# Editing a minibinder against a Kribbella Ig-like domain

A tryptophan on a loop is the most distinctive residue of this site on an Ig-like domain repeat protein from Kribbella. The site also includes two strand glutamates, an aspartate, a tyrosine and a glycine-rich loop. The binder is a helical protein of 63 residues. All structures and binding outcomes here are computed, and none comes from an experiment.

Target sequence: MTDSAYEIEVSYHQFYLVVQDASPVLDPATVGPVLALDPQVPSAVIVRTGCADGPVNVTVRIGVEPLPDLATAGDRWEVGEQLVIPVEGDLYLVPPMGGPAYVVYTPPTPGLHLVRVLARGRTTHYDAVVWESSEDYDITITPVGSDPGRRTTGDDGLYRD

Starting binder: SIDLDKVEEMTVLDLKRSLIQAIKYYTADEIKEMFNQVMEKAPEEKKAEWLKMYEYFKRKFLQ

Folding the sequences together gives this model.
Amino acid sequence: MTDSAYEIEVSYHQFYLVVQDASPVLDPATVGPVLALDPQVPSAVIVRTGCADGPVNVTVRIGVEPLPDLATAGDRWEVGEQLVIPVEGDLYLVPPMGGPAYVVYTPPTPGLHLVRVLARGRTTHYDAVVWESSEDYDITITPVGSDPGRRTTGDDGLYRD
Amino acid sequence: SIDLDKVEEMTVLDLKRSLIQAIKYYTADEIKEMFNQVMEKAPEEKKAEWLKMYEYFKRKFLQ
């Protein structure tokens, strides 16, 4: 299991986990409490943030971990979401409007991957421009043979539908 | 590039994003001079936030 930490620049309440050189556009039909997709860019996940613009902290883990029951996993995480995407090449954490991007995952074989994202601190500076990180994200990426379905856990009150 | 005739209309995000794009074409010293020129024209009420943005920009994008 690889465990790497990054500070990623957010713009428009978003950062991306995406194959190289792709720029996904959020499709409103795909939005969840934490994640959104672009059907035109299948190997991408858009992470929806509390702050409108500025840095957030992201830890990426490679391995098989289920979406936790936040009530029994302690009070560290407030909301989470997982879904499956096809991963056809190296995945990068990408700031939407420029700045450093990082390769975070090289698939051992192209194919379906479960992406799980846990978040905390999204309400502290909601819709603000920030100059210091106050939001944390934990991203797990795991190869899978089939799609177990999109799931959520917890609730921080943002992006409810 | 930054249009000095329109500084009074700019938000802090307009300026931040312009400075990020400027990295592609200009040195850190040139960007500092561009920021100083912007600050000379900036409304007084915006200067504190724009300085805070610039300190962040230097830390994150000019390292």

In the starting model, binder residues V12, K16, K52, M53 and Y56 pack on the target's W131. The binder's K16, R17, R59 and K60 form salt bridges with the target's acidic residues, E7, E9 and D53. Each variant is made from the best design so far, called the parent, and compared with it.

## V12K and K60E

With V12K and K60E, the binder is predicted to bind far more weakly, and no reliable pose emerges. In the parent, V12 on helix 1 packs on target W131, and K60 on helix 3 pairs with target E7. The edits put a charge beside an aromatic ring and an acid opposite another acid, either of which could be costly.

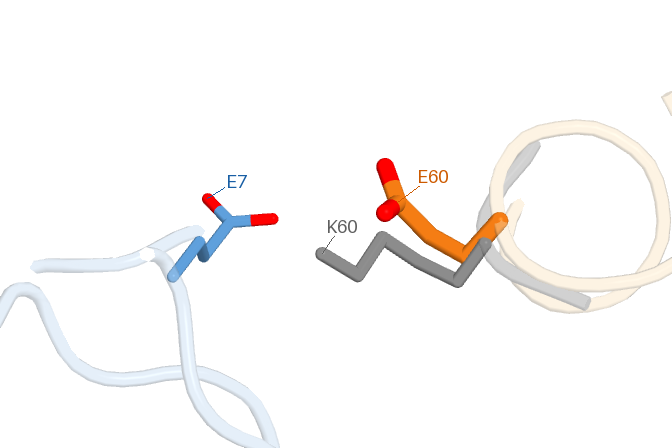
K60E near target E7, with the variant overlaid on the parent's pose, the old side chain in gray, the new in orange and the target in blue. Throughout, dashed lines are the polar contacts of just the one model drawn; the discussion ignores those that don't recur across predictions.

## K16H and R17A

The K16H, R17A variant performs about as well as its parent in silico. H16 trades lysine's salt bridges to target E9 and D53 for a hydrogen bond to E9, while A17 gives up arginine's contacts with target Y12 and D53. New contacts elsewhere may compensate: binder L13 reaches target W131, and binder K60 hydrogen-bonds to target Y102. The parent stays.

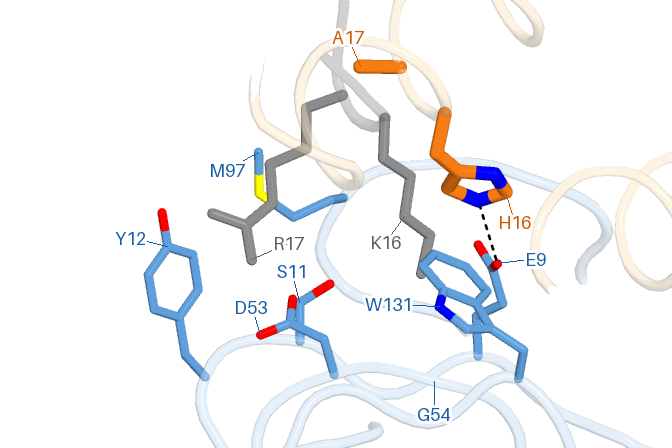
K16H and R17A among target E9, Y12, D53 and W131.

## R17K and K60H

Together, R17K and K60H are computed to be unfavorable. K17 keeps the hydrogen bond to target Y12 but loses the packing on it and the salt bridge to target D53. H60 only hydrogen-bonds to target E7, and binder R59 also loses its bridge to that residue. Reduced charge pairing is a plausible cause.

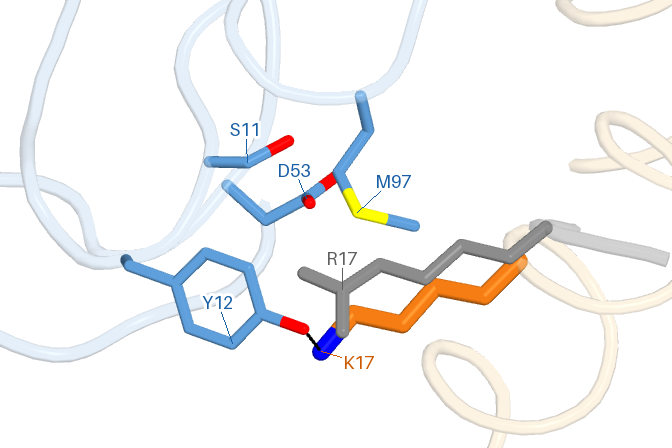
R17K beside target Y12 and D53.

## V12M and K52Q

V12M with K52Q is expected to give a stronger binder. The longer, flexible methionine keeps the contact with target W131 and extends to target V129, while Q52 on helix 3 packs on W131 as lysine did. Wider nonpolar coverage may explain the gain, although the edits are not tested separately. Binder K16 loses its packing on W131, and binder R59 its bridge to target E7. This variant becomes the parent.

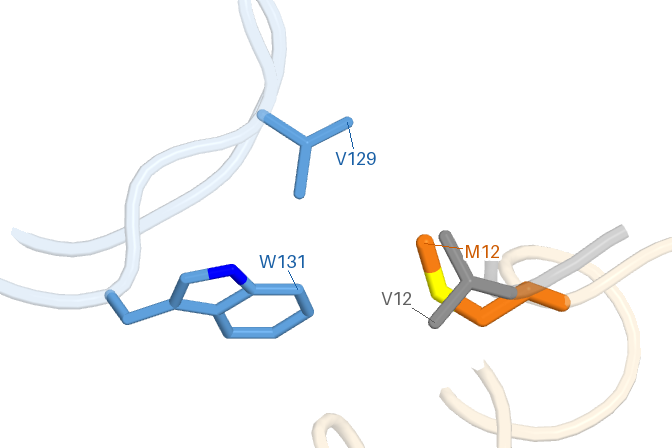
V12M beside target V129 and W131.

## K16R and F61Q

The variant carrying K16R and F61Q underperforms badly in silico and has no dependable pose. In the parent, K16 bridges target E9 and D53, and F61 on helix 3 packs on target E9, G99 and P100. Arginine keeps the charge but changes its shape, and glutamine replaces a nonpolar ring with an amide. The cost cannot be assigned to one edit.

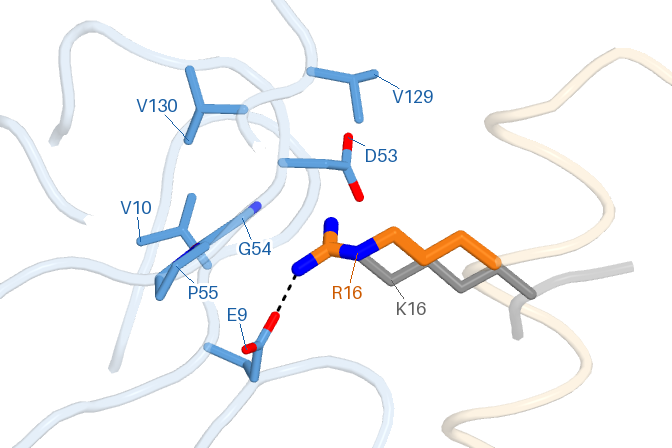
K16R near target E9 and D53.

## R17H and F61L

R17H and F61L yield a design predicted to bind more tightly. H17 still packs on target Y12 and M97, but replaces arginine's salt bridge and its hydrogen bond to Y12 with hydrogen bonds to target S11 and D53. A compact ring that can both donate and accept hydrogen bonds may suit this polar spot. L61 retains only the packing on target E9, so its contacts suggest no obvious benefit. Both edits are carried forward.

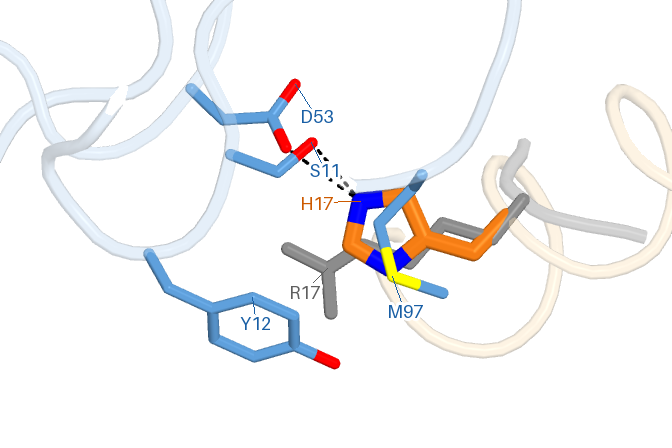
R17H among target S11, Y12, D53 and M97.

## H17R and Q52E

Combining H17R with Q52E is computed to be strongly unfavorable. R17 regains its salt bridge to target D53 and hydrogen bond to target Y12, but loses the bond to target S11. E52 keeps the packing on target W131 and adds a hydrogen bond. These contacts do not explain so large a drop, though an extra negative charge facing an acidic site may contribute.

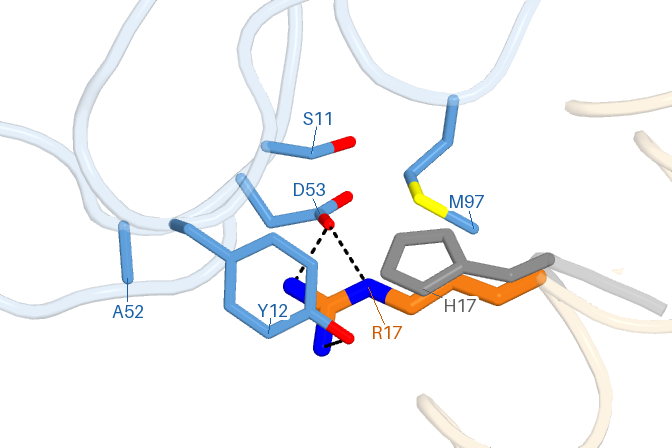
H17R near target S11, Y12, D53 and M97.

## M12Q and L61E

M12Q plus L61E is expected to make a much weaker binder, for which no pose can be trusted. Glutamine puts a polar amide where methionine covers target V129 and W131. Glutamate puts a negative charge where leucine rests on target E9. Both lost nonpolar packing and charge repulsion are plausible causes.

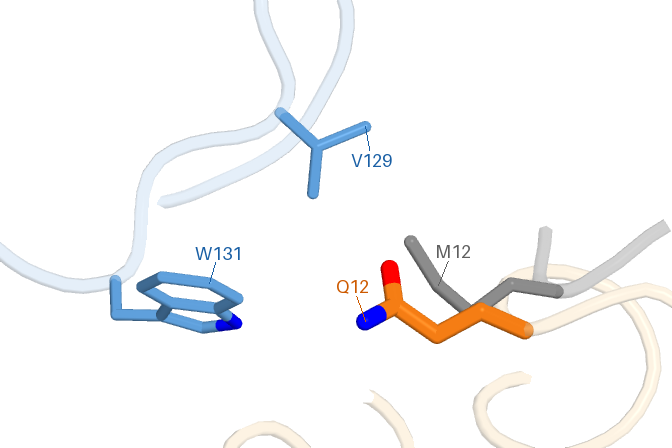
M12Q beside target V129 and W131.

## M12F and L13I

With M12F and L13I on helix 1, predicted binding is far weaker. Yet F12 still packs on target V129 and W131, I13 still packs on target D53 and V129, and binder H17 gains a hydrogen bond to target Y12. The contacts leave the result unexplained. The rigid ring or the β-branched isoleucine may fit less well than the side chain it replaces.

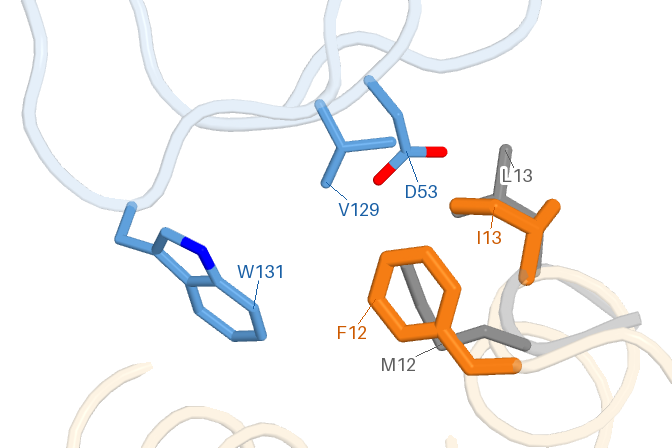
M12F and L13I against target D53, V129 and W131.

## I23A and K41R

I23A and K41R leave predicted binding essentially unchanged. Position 23 on helix 1 and position 41 on helix 2 make no lasting contact with the target before or after, which probably explains the tolerance. Neither edit is kept.

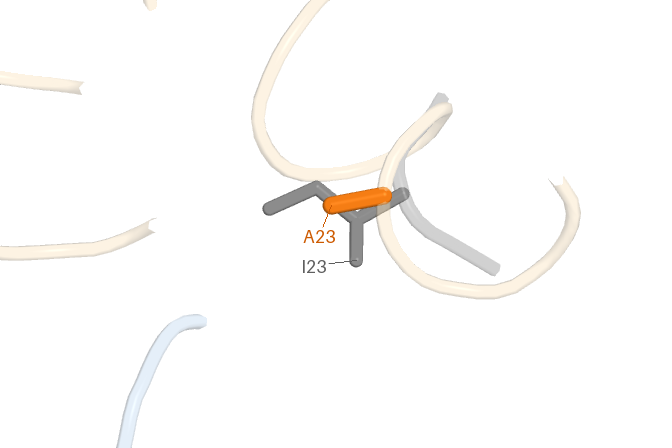
I23A, with no target residue close enough to be shown.

## L13V and I20Q

The L13V, I20Q variant outperforms the parent in silico. The shorter V13 only grazes target D53 and V129. On the same helix, Q20 keeps isoleucine's packing on target G98, adds packing on target M97 and hydrogen-bonds to the G98 backbone. Glycine leaves the backbone accessible, which may suit an amide partner.

Nearby, binder Q21 gains packing and a backbone-to-backbone hydrogen bond with target M97, and binder H17 bonds to target Y12. Binder Q52 leaves target W131. This variant is the new parent.

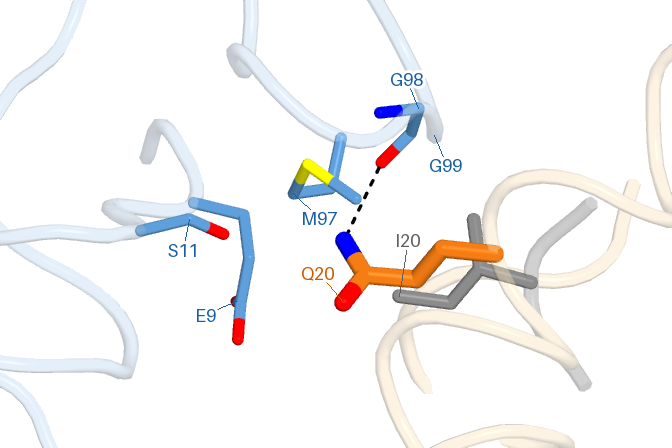
I20Q beside target M97, G98 and G99.

## H17Y and Q20I

H17Y paired with Q20I is predicted to bind more weakly. Y17 keeps the hydrogen bonds to target S11 and D53 and adds packing on D53, but loses the bond to target Y12. I20 cannot hydrogen-bond through its side chain and touches only target G98, while binder Q21 loses its hold on target M97. Binder Q52 returns to target W131, apparently without making up for these losses.

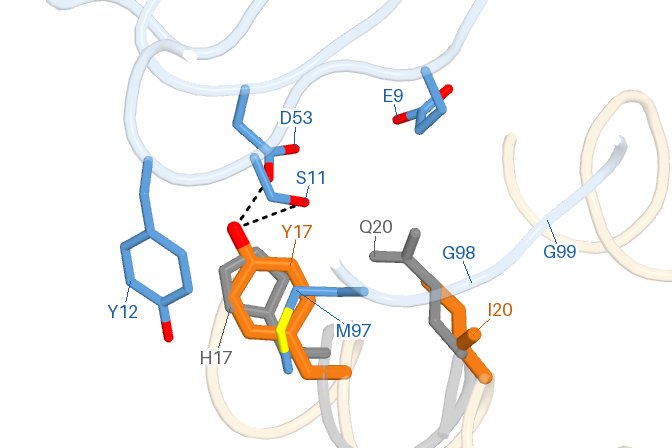
H17Y and Q20I near target S11, Y12, D53, M97 and G98.

## M53Y and K60Q

The edits M53Y and K60Q are computed to be highly unfavorable, leaving the pose uncertain. In the parent, M53 on helix 3 packs on target W131, and K60 pairs with target E7. Tyrosine may be too bulky for the methionine's place, and neutral glutamine cannot form the salt bridge.

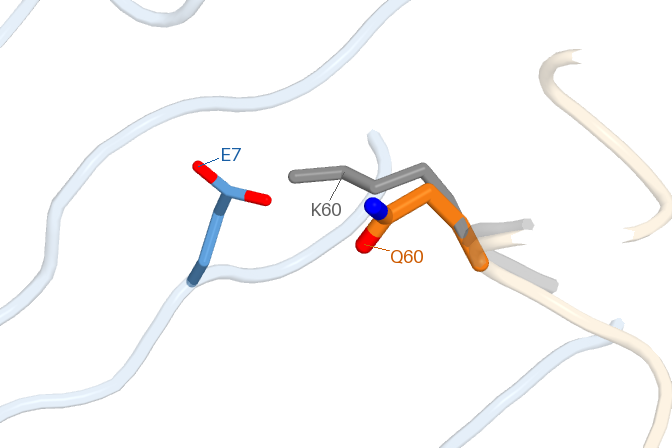
K60Q near target E7, with the variant overlaid on the parent's pose.

## Q20I and L61F

Restoring two starting residues through Q20I and L61F gives what is expected to be a weaker binder. F61 again reaches target G99 and P100, and binder V13 and Q52 gain packing on target D53 and W131, respectively. However, I20 loses the hydrogen bond to target G98, and both it and binder Q21 lose packing on target M97, with Q21's backbone bond going too. The added packing does not appear to replace this grip on the loop.

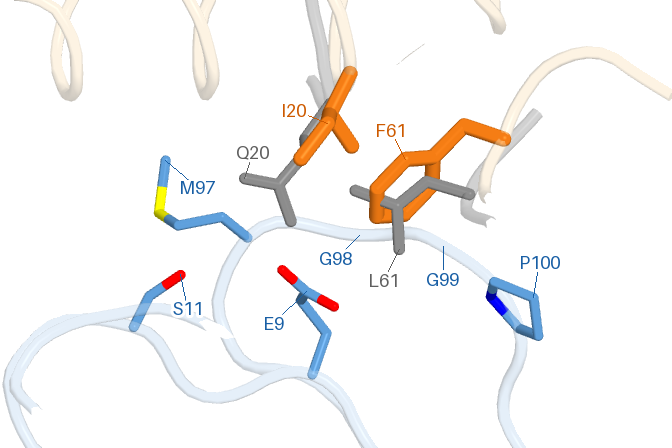
Q20I and L61F near target E9, M97, G98, G99 and P100.

## Q21M and I23V

Q21M and I23V make little difference in silico. M21 still packs on target M97 but loses glutamine's hydrogen bonds to its backbone, and V23 gives up a faint contact with target G99. The bonds at position 21 therefore seem dispensable, which points to position 20 as the more important contact with this loop. The parent is retained.

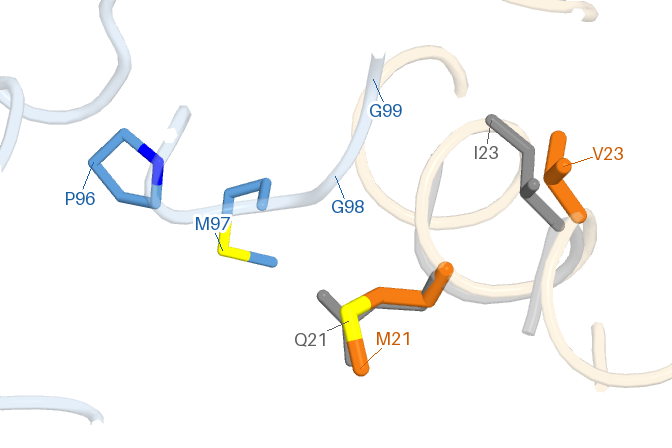
Q21M and I23V beside the target loop from P96 to G99.

## S1G and V13L

The S1G, V13L variant is predicted to bind about as tightly as the parent, which stays. Position 1 lies in a loop with no steady target contact. L13 restores packing on target D53 and V129, while binder H17 loses its bond to target S11. Since leucine and valine appear interchangeable here, the earlier gain from L13V with I20Q probably comes mostly from the glutamine.

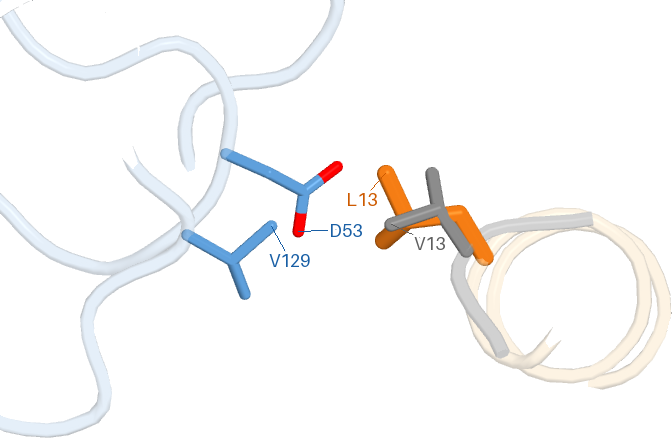
V13L beside target D53 and V129.

## Q20I and M53A

With Q20I and M53A, the design underperforms by a wide margin in silico. I20 again loses the bond to target G98 and the packing on target M97, and binder Q21 loses its backbone-to-backbone bond to M97. A53 still touches target W131, as does binder Q52, but a methyl group offers little surface. The drop exceeds those of the other Q20I variants, suggesting a further cost from shortening M53.

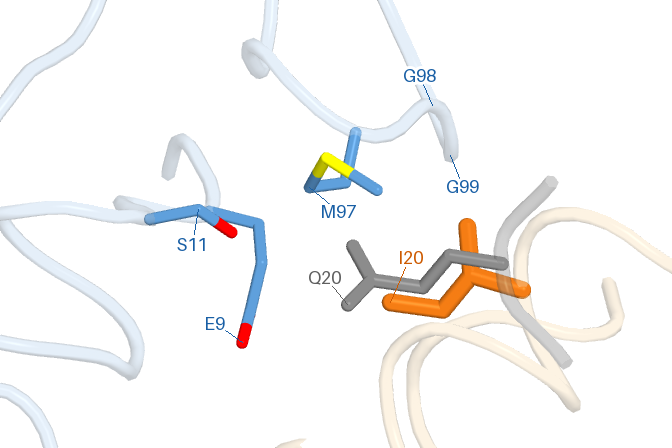
Q20I beside target M97, G98 and G99.

## M53V and L61I

M53V with L61I is expected to produce a far weaker binder, and the model finds no convincing pose. The parent's M53 packs on target W131 and its L61 on target E9. Both replacements are nonpolar, so shape is the likelier problem: β-branched side chains crowd the backbone and favor helices less.

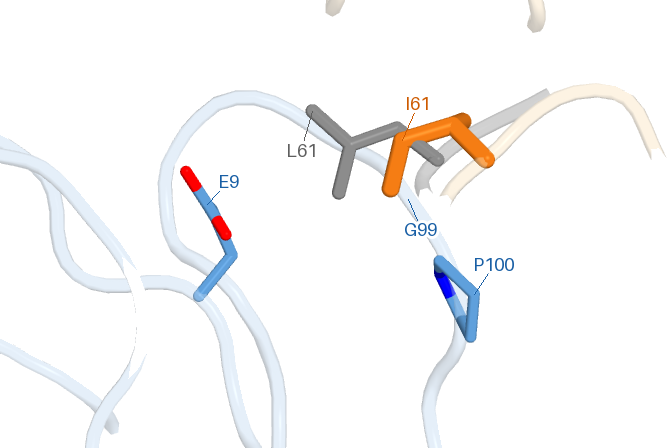
L61I near target E9, G99 and P100, with the variant overlaid on the parent's pose.

## The best design

The best design is the L13V, I20Q variant, which also carries V12M, R17H, K52Q and F61L. It is predicted to bind far more tightly than the starting binder, and its interface is modelled with confidence.

Best binder: SIDLDKVEEMTMVDLKHSLQQAIKYYTADEIKEMFNQVMEKAPEEKKAEWLQMYEYFKRKLLQ

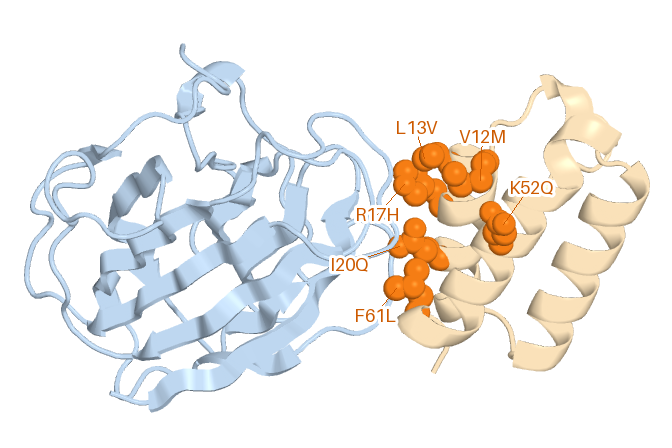
The final complex, with the target in pale blue, the binder in pale orange and side chains that differ from the start as orange spheres.

## What this target wants

Around target W131, the predictions favor flexible nonpolar side chains, with methionine at binder positions 12 and 53. Binder Y56 also packs there and hydrogen-bonds to target E9, although no edit tests it. Variants with lysine, glutamine or phenylalanine at 12, or tyrosine, alanine or valine at 53, are all computed to be much poorer.

At the acidic residues, the predictions favor binder K60 opposite target E7 and binder K16 between target E9 and D53, though histidine at 16 is tolerated alongside R17A. Leucine at 61 suits the packing on E9, whereas variants with glutamine, glutamate or isoleucine there lose a reliable pose. Every variant that adds a glutamate, at 52, 60 or 61, is predicted to bind far more weakly.

On helix 1, the favored hydrogen-bonding residues are histidine at 17, facing target S11, Y12 and D53, and glutamine at 20, facing the backbone of target G98. Binder Q21 adds contact with target M97 but appears replaceable, and position 13 accepts leucine or valine. Because the edits come in pairs, each single-position preference remains an inference.